Interviewer: What surface does this nanobody cover on its target, a polyketide cyclase?

Designer: A largely hydrophobic patch of strands and loops, bordered by a helix that carries charged side chains.

Interviewer: The target sequence is MAVLLKSRTLSVSINCDPGRVYEFVSKPENLPKWAKMFCRSIKKSNGKWIAETPQGPVKVRFTGKNNFGVLDHYVNPGPGVEVFVPMRVVPNASGSEVLFTLFQLAGVSDEKFAEDIGWVRQDLRTLKGIMELRKGA

The nanobody starts as QVQLVESGGGLVQPGGSLRLSCVASGFTVSSYFMNWFRQAPGKEREFVAGVLPGDGKTYYADSVKGRFTVSRDDAKNTVYLQMNSLKPEDTGVYYCKRFVLFGPDALWGQGTQVTVSS

A model of the two together, with the target as the first chain:
């Protein structure tokens, strides 16, 4: 039986070249700089990226470098469990649009899902601020 | 206000069993990833086992697979850790943890001591 999850795609418009936005976000080392509500630091250990978070250490698997602006990644709350986080940068005239999709996992309340949306929106605004400041460099 | 309270720890011989309970207040456990961690003296907390939101699929650290079982009783808003075939290396304080995928929220229980001694 096929089941569809409720989803929400958030976006932020950034006055910065899409290539520069992609380059910044695609580097795992930069995750703590913009996803501050998620990640305090990140390091590579045994070929895997481990984020230090308020939840403790969390494994993150990143999509490889590509020419399509794809920034998809997978967050691992425990062994054998991956949560897909689709993300992409596309051109928006002289700047960029960053897309981020959340899925409401089965059993997650509407209130909890709304909280998740709020946290991700905050991180996207942080990314916008960083990239627009760096534009003048 | 939100709270996690663990219980069920104790002293047990190697090969024995214990069942830990984690009672949640102020939120619904089935809406969250719920994890068990443990901390041996002088060591960092390590992941033990967990359960997904909703349908309750479970996941385990390699060191406990086949010996430990996590379960969730949504009516009692409680998460359990059944520990069988206990070994001295399982000794430590066991913590229940509410895990969120997004945001800074960090909620730990106070821990319950498990001691496995020959």
């Amino acid at each position: 039986m096929a089941v569809l999850l409720k989803s929400r795609t958030l976006s932020v418009s950034i006055n910065c070249d899409p290539g520069r936005v992609y380059e910044f976000v695609s580097k795992p080392e930069n995750l703590p700089k913009w996803a501050k509500m998620f990640c305090r630091s990140i390091k590579k250990s045994n070929g895997k990226w481990i984020a230090e978070t308020p939840q403790g250490p969390v494994k993150v698997r990143f999509t490889g470098k590509n020419n399509f602006g794809v920034l998809d990644h997978y967050v691992n709350p425990g062994p054998g469990v991956e949560v897909f986080v689709p993300m992409r940068v596309v051109p928006n005239a002289s700047g960029s649009e960053v897309l981020f999709t959340l899925f409401q996992l089965a059993g997650v309340s509407d209130e909890k899902f709304a909280e998740d949306i709020g946290w991700v929106r905050q991180d996207l605004r942080t990314l916008k601020g960083i990239m627009e400041l760096r534009k003048g460099a | 206000q939100v709270q996690l309270v663990e219980s069920g720890g104790g002293l047990v011989q190697p090969g024995g069993s214990l069942r830990l309970s984690c009672v949640a207040s102020g939120f619904t456990v089935s809406s969250y990833f719920m994890n068990w961690f443990r901390q041996a003296p002088g060591k960092e907390r390590e992941f033990v086992a967990g359960v997904l939101p909703g349908d309750g699929k479970t996941y385990y650290a390699d060191s406990v697979k086949g010996r430990f079982t996590v379960s969730r009783d949504d009516a009692k808003n409680t998460v359990y850790l059944q520990m069988n075939s206990l070994k001295p290396e399982d000794t430590g304080v066991y913590y229940c943890k509410r895990f969120v995928l997004f945001g800074p929220d960090a909620l730990w229980g106070q821990g319950t001591q498990v001691t496995v001694s020959s």

How should we read what follows?

Designer: Structures and effects on binding all come from a prediction model, not from measurement. Numbering runs sequentially along each chain, without an antibody scheme. Each step is compared with the reference, the best design so far.

Interviewer: We begin in the binder's CDR3 with phenylalanine 99 to leucine. The ring rests on the target's Gln55, Val58 and Pro77.

Designer: The calculation disfavors it. Leucine keeps Gln55 and Pro77 but misses Val58, and the binder's Leu101 loses the target's Val75. The smaller side chain probably underfills the site.

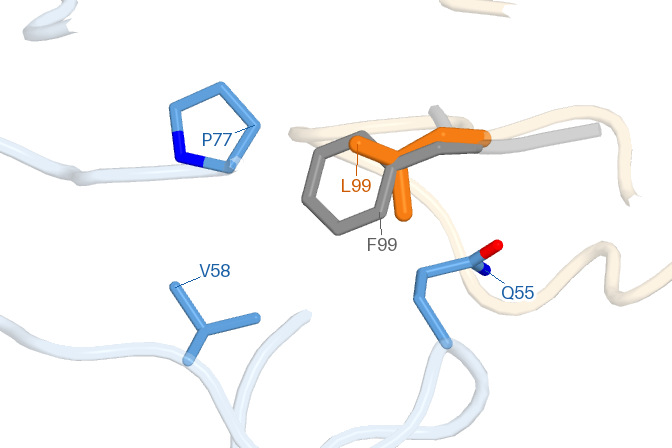
Phenylalanine 99 to leucine beside Gln55, Val58 and Pro77, with the old side chain gray, the new one orange and target residues blue. The close-ups each come from a single predicted structure, whose polar contacts are dashed; some don't hold up in repeat predictions, and the text doesn't count them.

Interviewer: What about tyrosine 32 to glycine, in CDR1? The tyrosine lies against the target's Lys112.

Designer: Predicted affinity is far lower. Glycine makes no lasting contact, and the binder's Ser31 and Pro53 lose their hold on the target's Gly107 and Val108. New contacts in CDR3 do not compensate. The ring may brace this whole edge of the interface.

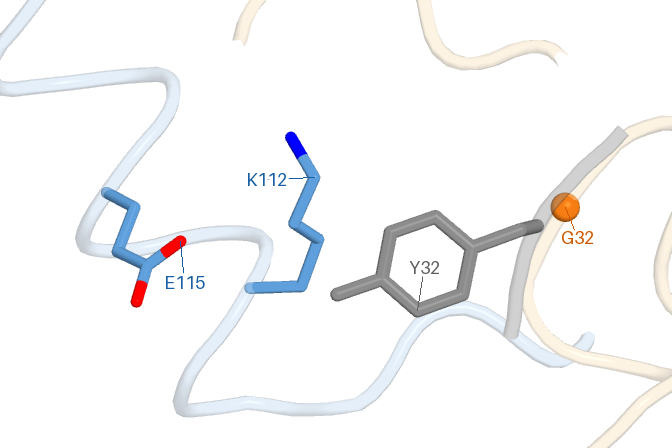
Tyrosine 32 to glycine, with the target's Lys112 and Glu115.

Interviewer: Next door is serine 31 to alanine. The serine hydrogen-bonds to the target backbone at Gly107 and Ser109.

Designer: That is predicted to impair binding. Alanine only grazes the target's Gly107 and Val108, presumably because it has no hydroxyl to offer the loop's backbone.

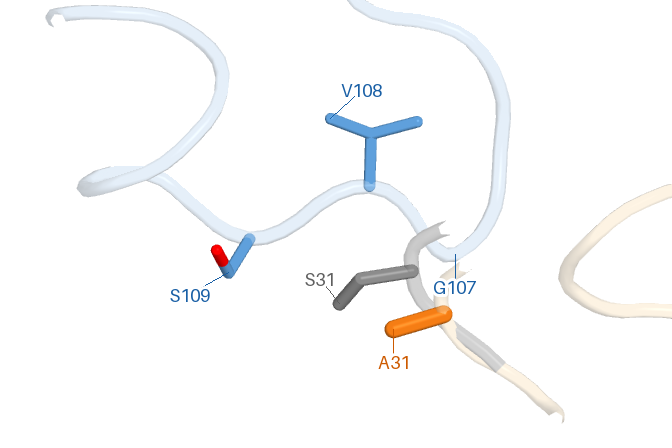
Serine 31 to alanine, with the target's Gly107, Val108 and Ser109.

Interviewer: And tyrosine 32 to lysine, again replacing the ring on the target's Lys112?

Designer: It is strongly disfavored by the calculation, which cannot settle on a reliable placement for the binder. Repulsion between the lysines may contribute, but since glycine also fares badly, the missing ring is the likelier shared cause.

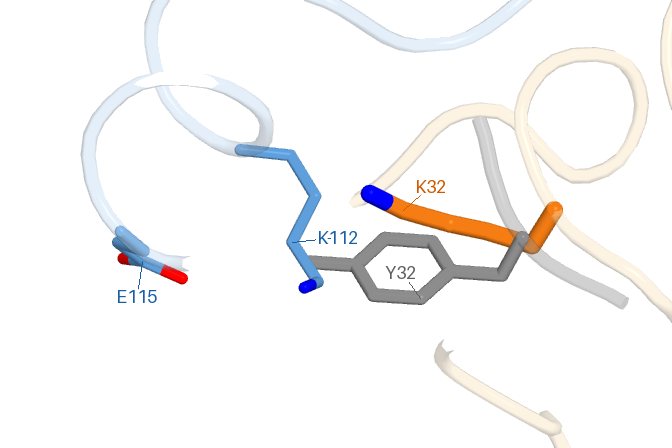
Tyrosine 32 to lysine, with the target's Lys112 and Glu115.

Interviewer: In CDR3, proline 104 sits against the target's Met37 and Trp119. What does proline 104 to serine do?

Designer: Predicted affinity drops. Serine leaves both partners and merely brushes the target's Pro54 and Gln55, while the binder's Asp105 loses its hydrogen bond to Gln55. Proline probably supplies both a nonpolar surface and a stiff turn.

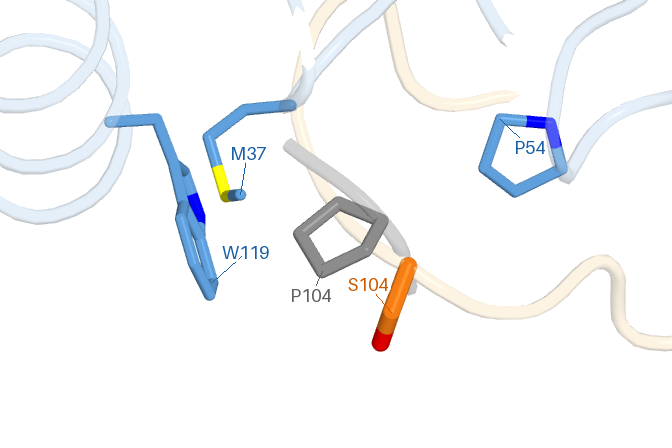
Proline 104 to serine, with the target's Met37, Pro54 and Trp119.

Interviewer: Then glycine 103 to methionine, also in CDR3. The glycine only skims the target's Met37, Gln55 and Trp119.

Designer: The swap is predicted to impair binding severely, and no dependable arrangement of the complex emerges. There may be no room for a side chain, or the loop may need a backbone shape that only glycine adopts easily.

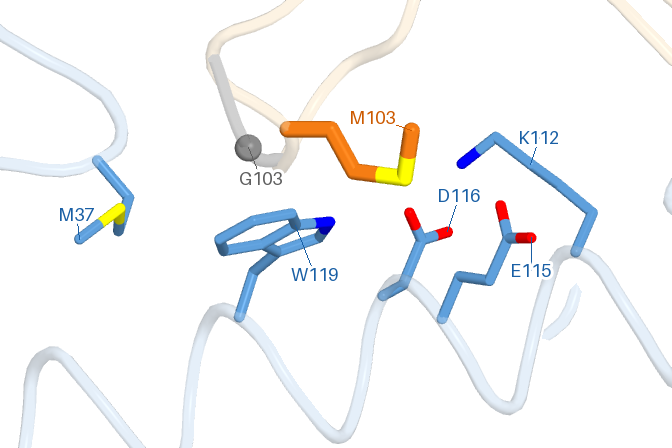
Glycine 103 to methionine, with the target's Met37, Lys112, Glu115, Asp116 and Trp119.

Interviewer: How does leucine 101 to phenylalanine fare? This CDR3 leucine nestles against the target's Val75 and Val83.

Designer: The calculation disfavors it heavily. The ring keeps both valines and adds the target's Pro77, but the binder's Val100 loses its backbone hydrogen bond to Gln55, and Ala106 comes off the target's Pro54. The extra bulk seems to displace the loop, so a richer local fit can cost more elsewhere.

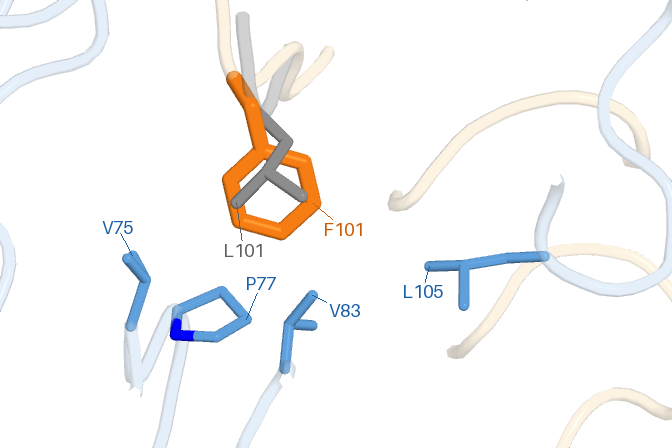
Leucine 101 to phenylalanine, with the target's Val75, Pro77, Val83 and Leu105.

Interviewer: In CDR1 we have phenylalanine 33 to tyrosine, where the ring meets the target's Pro77, Val83 and Leu105.

Designer: Predicted affinity is about the same, so the reference stays. Tyrosine keeps only Pro77, but the binder's Pro53 picks up the target's Leu105 and Phe102 reaches its Trp119. Gains and losses around the interface appear to cancel.

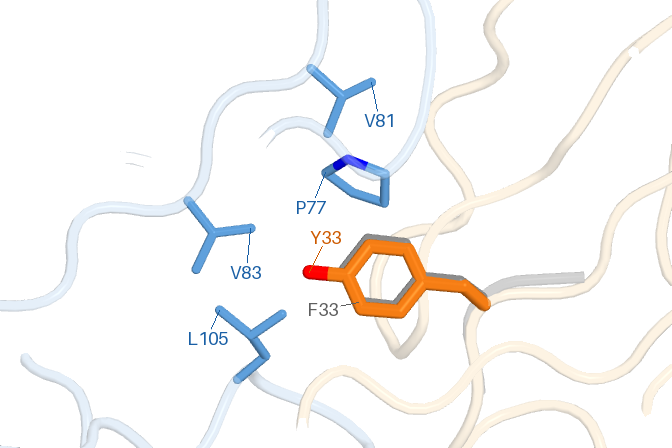
Phenylalanine 33 to tyrosine, with the target's Pro77, Val81, Val83 and Leu105.

Interviewer: What of serine 30 to arginine? This CDR1 serine hardly reaches the target's Gly107.

Designer: The calculation is essentially indifferent, and serine stays. Arginine is just as loosely associated with Gly107 and probably points into solvent.

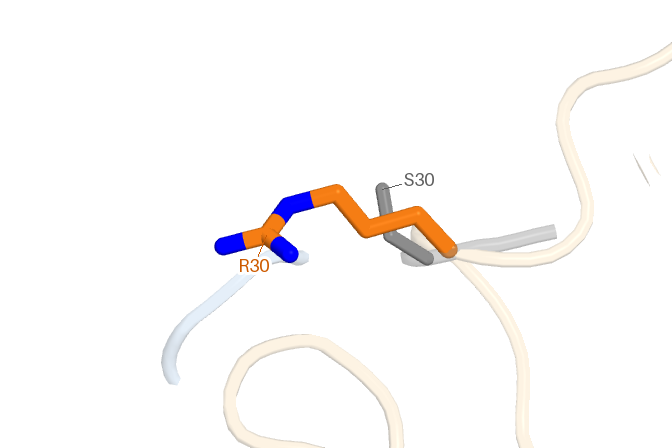
Serine 30 to arginine, with no target residue near enough to be drawn.

Interviewer: Now aspartate 105 to glutamate, in CDR3. The aspartate's backbone hydrogen-bonds to the target's Gln55.

Designer: It is predicted to impair binding. That bond survives, but the binder's Tyr59 loses the target's Pro79 and Ala106 loses Pro54. The charge is unchanged, and the contacts do not clearly explain why the extra length matters.

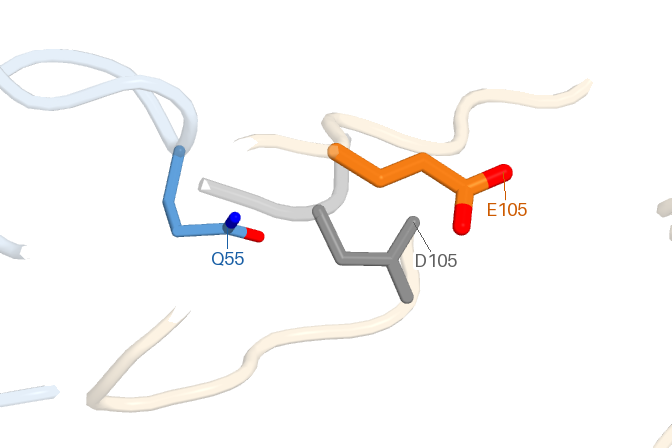
Aspartate 105 to glutamate, with the target's Gln55.

Interviewer: Consider glycine 103 to serine, at that light contact with the target's Met37, Gln55 and Trp119.

Designer: Predicted affinity falls sharply, again without a trustworthy placement. With a small polar side chain as poorly tolerated as methionine, the likely requirement is glycine itself, for its backbone freedom or its lack of bulk.

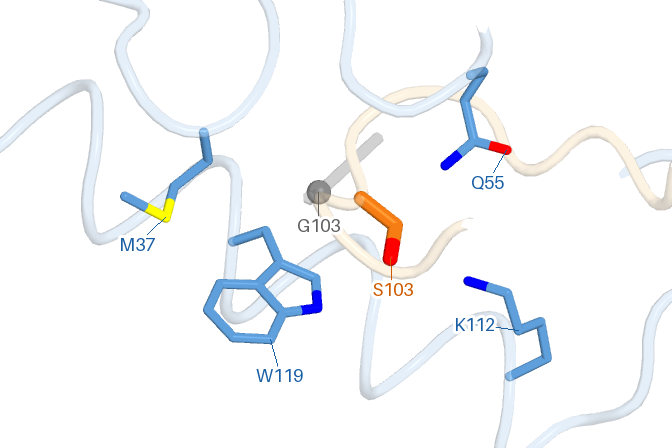
Glycine 103 to serine, with the target's Met37, Gln55, Lys112 and Trp119.

Interviewer: And phenylalanine 99 to tryptophan, enlarging the ring that lies on the target's Gln55, Val58 and Pro77?

Designer: This is disfavored by the calculation. Tryptophan keeps those partners and adds the target's Val75, although the binder's Ala106 slips off Pro54. Taken with leucine, that suggests a site sized for phenylalanine.

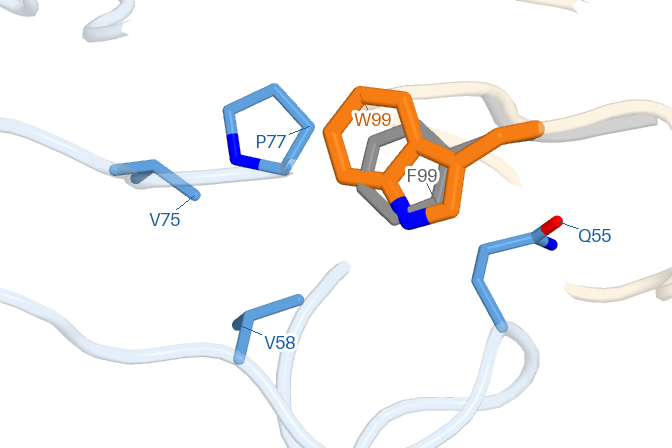
Phenylalanine 99 to tryptophan, with the target's Gln55, Val58, Val75 and Pro77.

Interviewer: Take alanine 106 to asparagine, in CDR3. The alanine leans on the target's Pro54.

Designer: Predicted affinity is higher, and this becomes the reference. Asparagine itself makes only glancing contact with Pro54. The binder's Phe99 gains the target's Val75, and Ser31 trades its bond to Gly107 for contact with Lys112. Tyr59 loses the target's Pro79, and Lys97 its hydrogen bond to Gln55. The binder may settle slightly differently, but these mixed changes give no clear explanation.

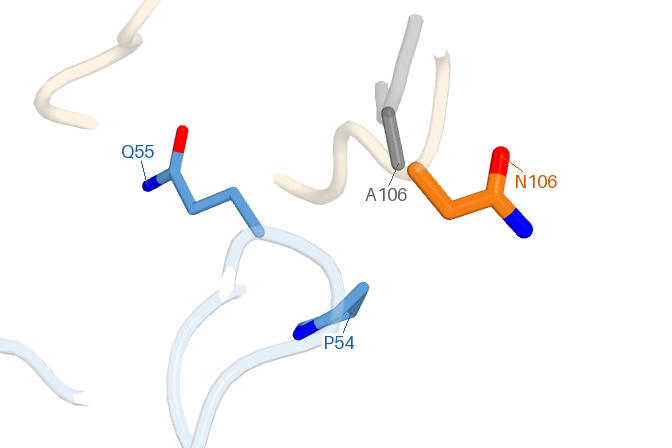
Alanine 106 to asparagine, with the target's Pro54 and Gln55.

Interviewer: On that background comes serine 31 to arginine. The serine now bonds to the backbone of the target's Ser109 and touches Lys112.

Designer: The calculation strongly disfavors it. Arginine rests on Ser109 without the hydrogen bond. The binder's Phe33, Pro53 and Phe99 lose the target's Val83, Val108 and Val75, respectively, and its framework Glu44 comes near the target's like-charged Glu52. As with alanine, the missing hydroxyl probably matters, and here bulk may also shift the binder.

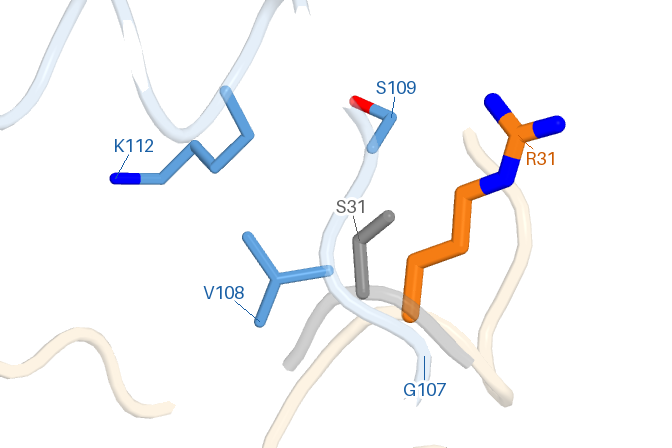
Serine 31 to arginine, with the target's Gly107, Val108, Ser109 and Lys112.

Interviewer: In CDR2 there is glycine 54 to glutamate. The glycine shares a backbone hydrogen bond with the target's Ala106.

Designer: This swap is predicted to improve binding and joins Asn106 in the reference. Glutamate keeps the bond and also packs against the target's Ala106. The binder's Ser30 gains a hydrogen bond to the backbone of Gly107, Ser31 adds one to the side chain of Ser109, and Pro53 meets Gly107. No salt bridge appears, so the benefit probably comes from a snugger fit along this target loop.

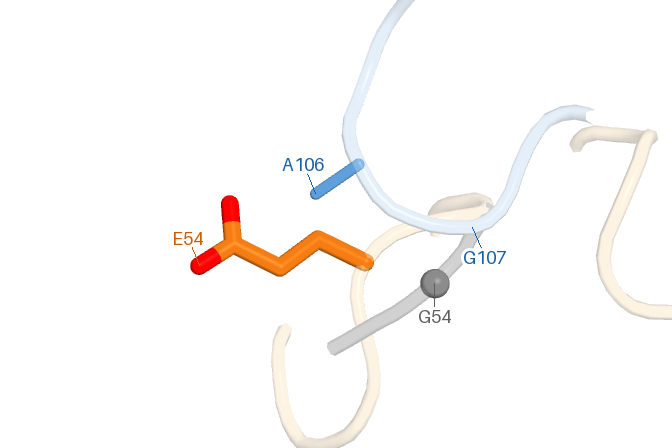
Glycine 54 to glutamate, with the target's Ala106 and Gly107.

Interviewer: What about phenylalanine 102 to tyrosine? This CDR3 ring sits among the target's Phe100, Leu102, Asp116 and Val120.

Designer: Predicted affinity is lower. Tyrosine keeps the same neighbors, but hydrogen bonds from the binder's Ser30 and Asn106 to the target backbone at Gly107 and Pro54 disappear. A hydroxyl is probably costly to bury in this mostly nonpolar pocket.

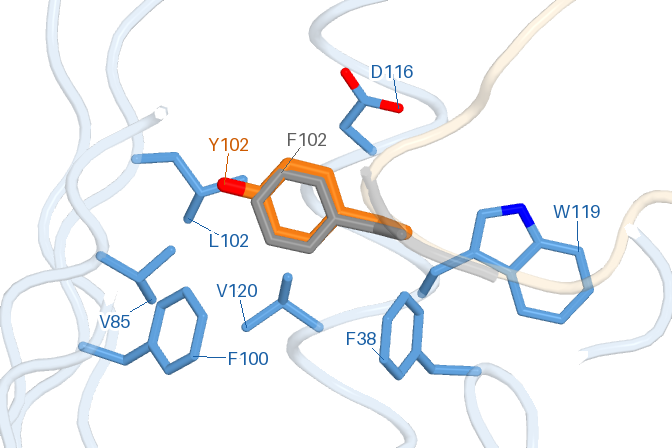
Phenylalanine 102 to tyrosine, with the target's Phe38, Val85, Phe100, Leu102, Asp116, Trp119 and Val120.

Interviewer: Which design comes out best overall?

Designer: The one carrying alanine 106 to asparagine and glycine 54 to glutamate. Its predicted affinity is far higher than the starting design's, and its interface is modelled with confidence.

Its sequence is QVQLVESGGGLVQPGGSLRLSCVASGFTVSSYFMNWFRQAPGKEREFVAGVLPEDGKTYYADSVKGRFTVSRDDAKNTVYLQMNSLKPEDTGVYYCKRFVLFGPDNLWGQGTQVTVSS

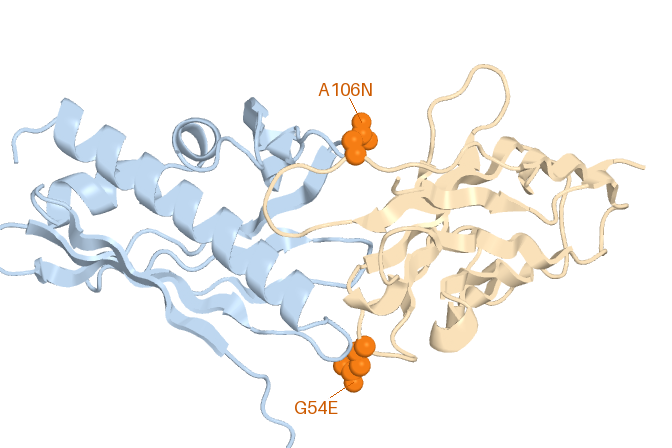
The final complex, with the target pale blue, the binder pale orange and the side chains that differ from the start as orange spheres.

Interviewer: So what does this target want from a binder?

Designer: The predictions favor a closely fitted hydrophobic CDR3: Phe99 over the target's Val58 and Pro77, Leu101 against its Val75 and Val83, and Phe102 in the pocket by its Phe100 and Val120. Gly103 and Pro104 appear to shape the turn beside the target's Trp119, and aspartate is preferred to glutamate at binder position 105.

Around that core, they favor Tyr32 against the target's Lys112, a small hydroxyl-bearing Ser31 at its Ser109, Glu54 along its Ala106, and Asn106 by its Pro54. Binder position 30 tolerates arginine and position 33 tolerates tyrosine, neither with a gain.

They argue against resizing residues 99 or 101, adding a hydroxyl at 102, placing a side chain at 103, or giving up the serine at 31, the ring at 32 or the proline at 104. The computed gains come from the rim, with the core left intact.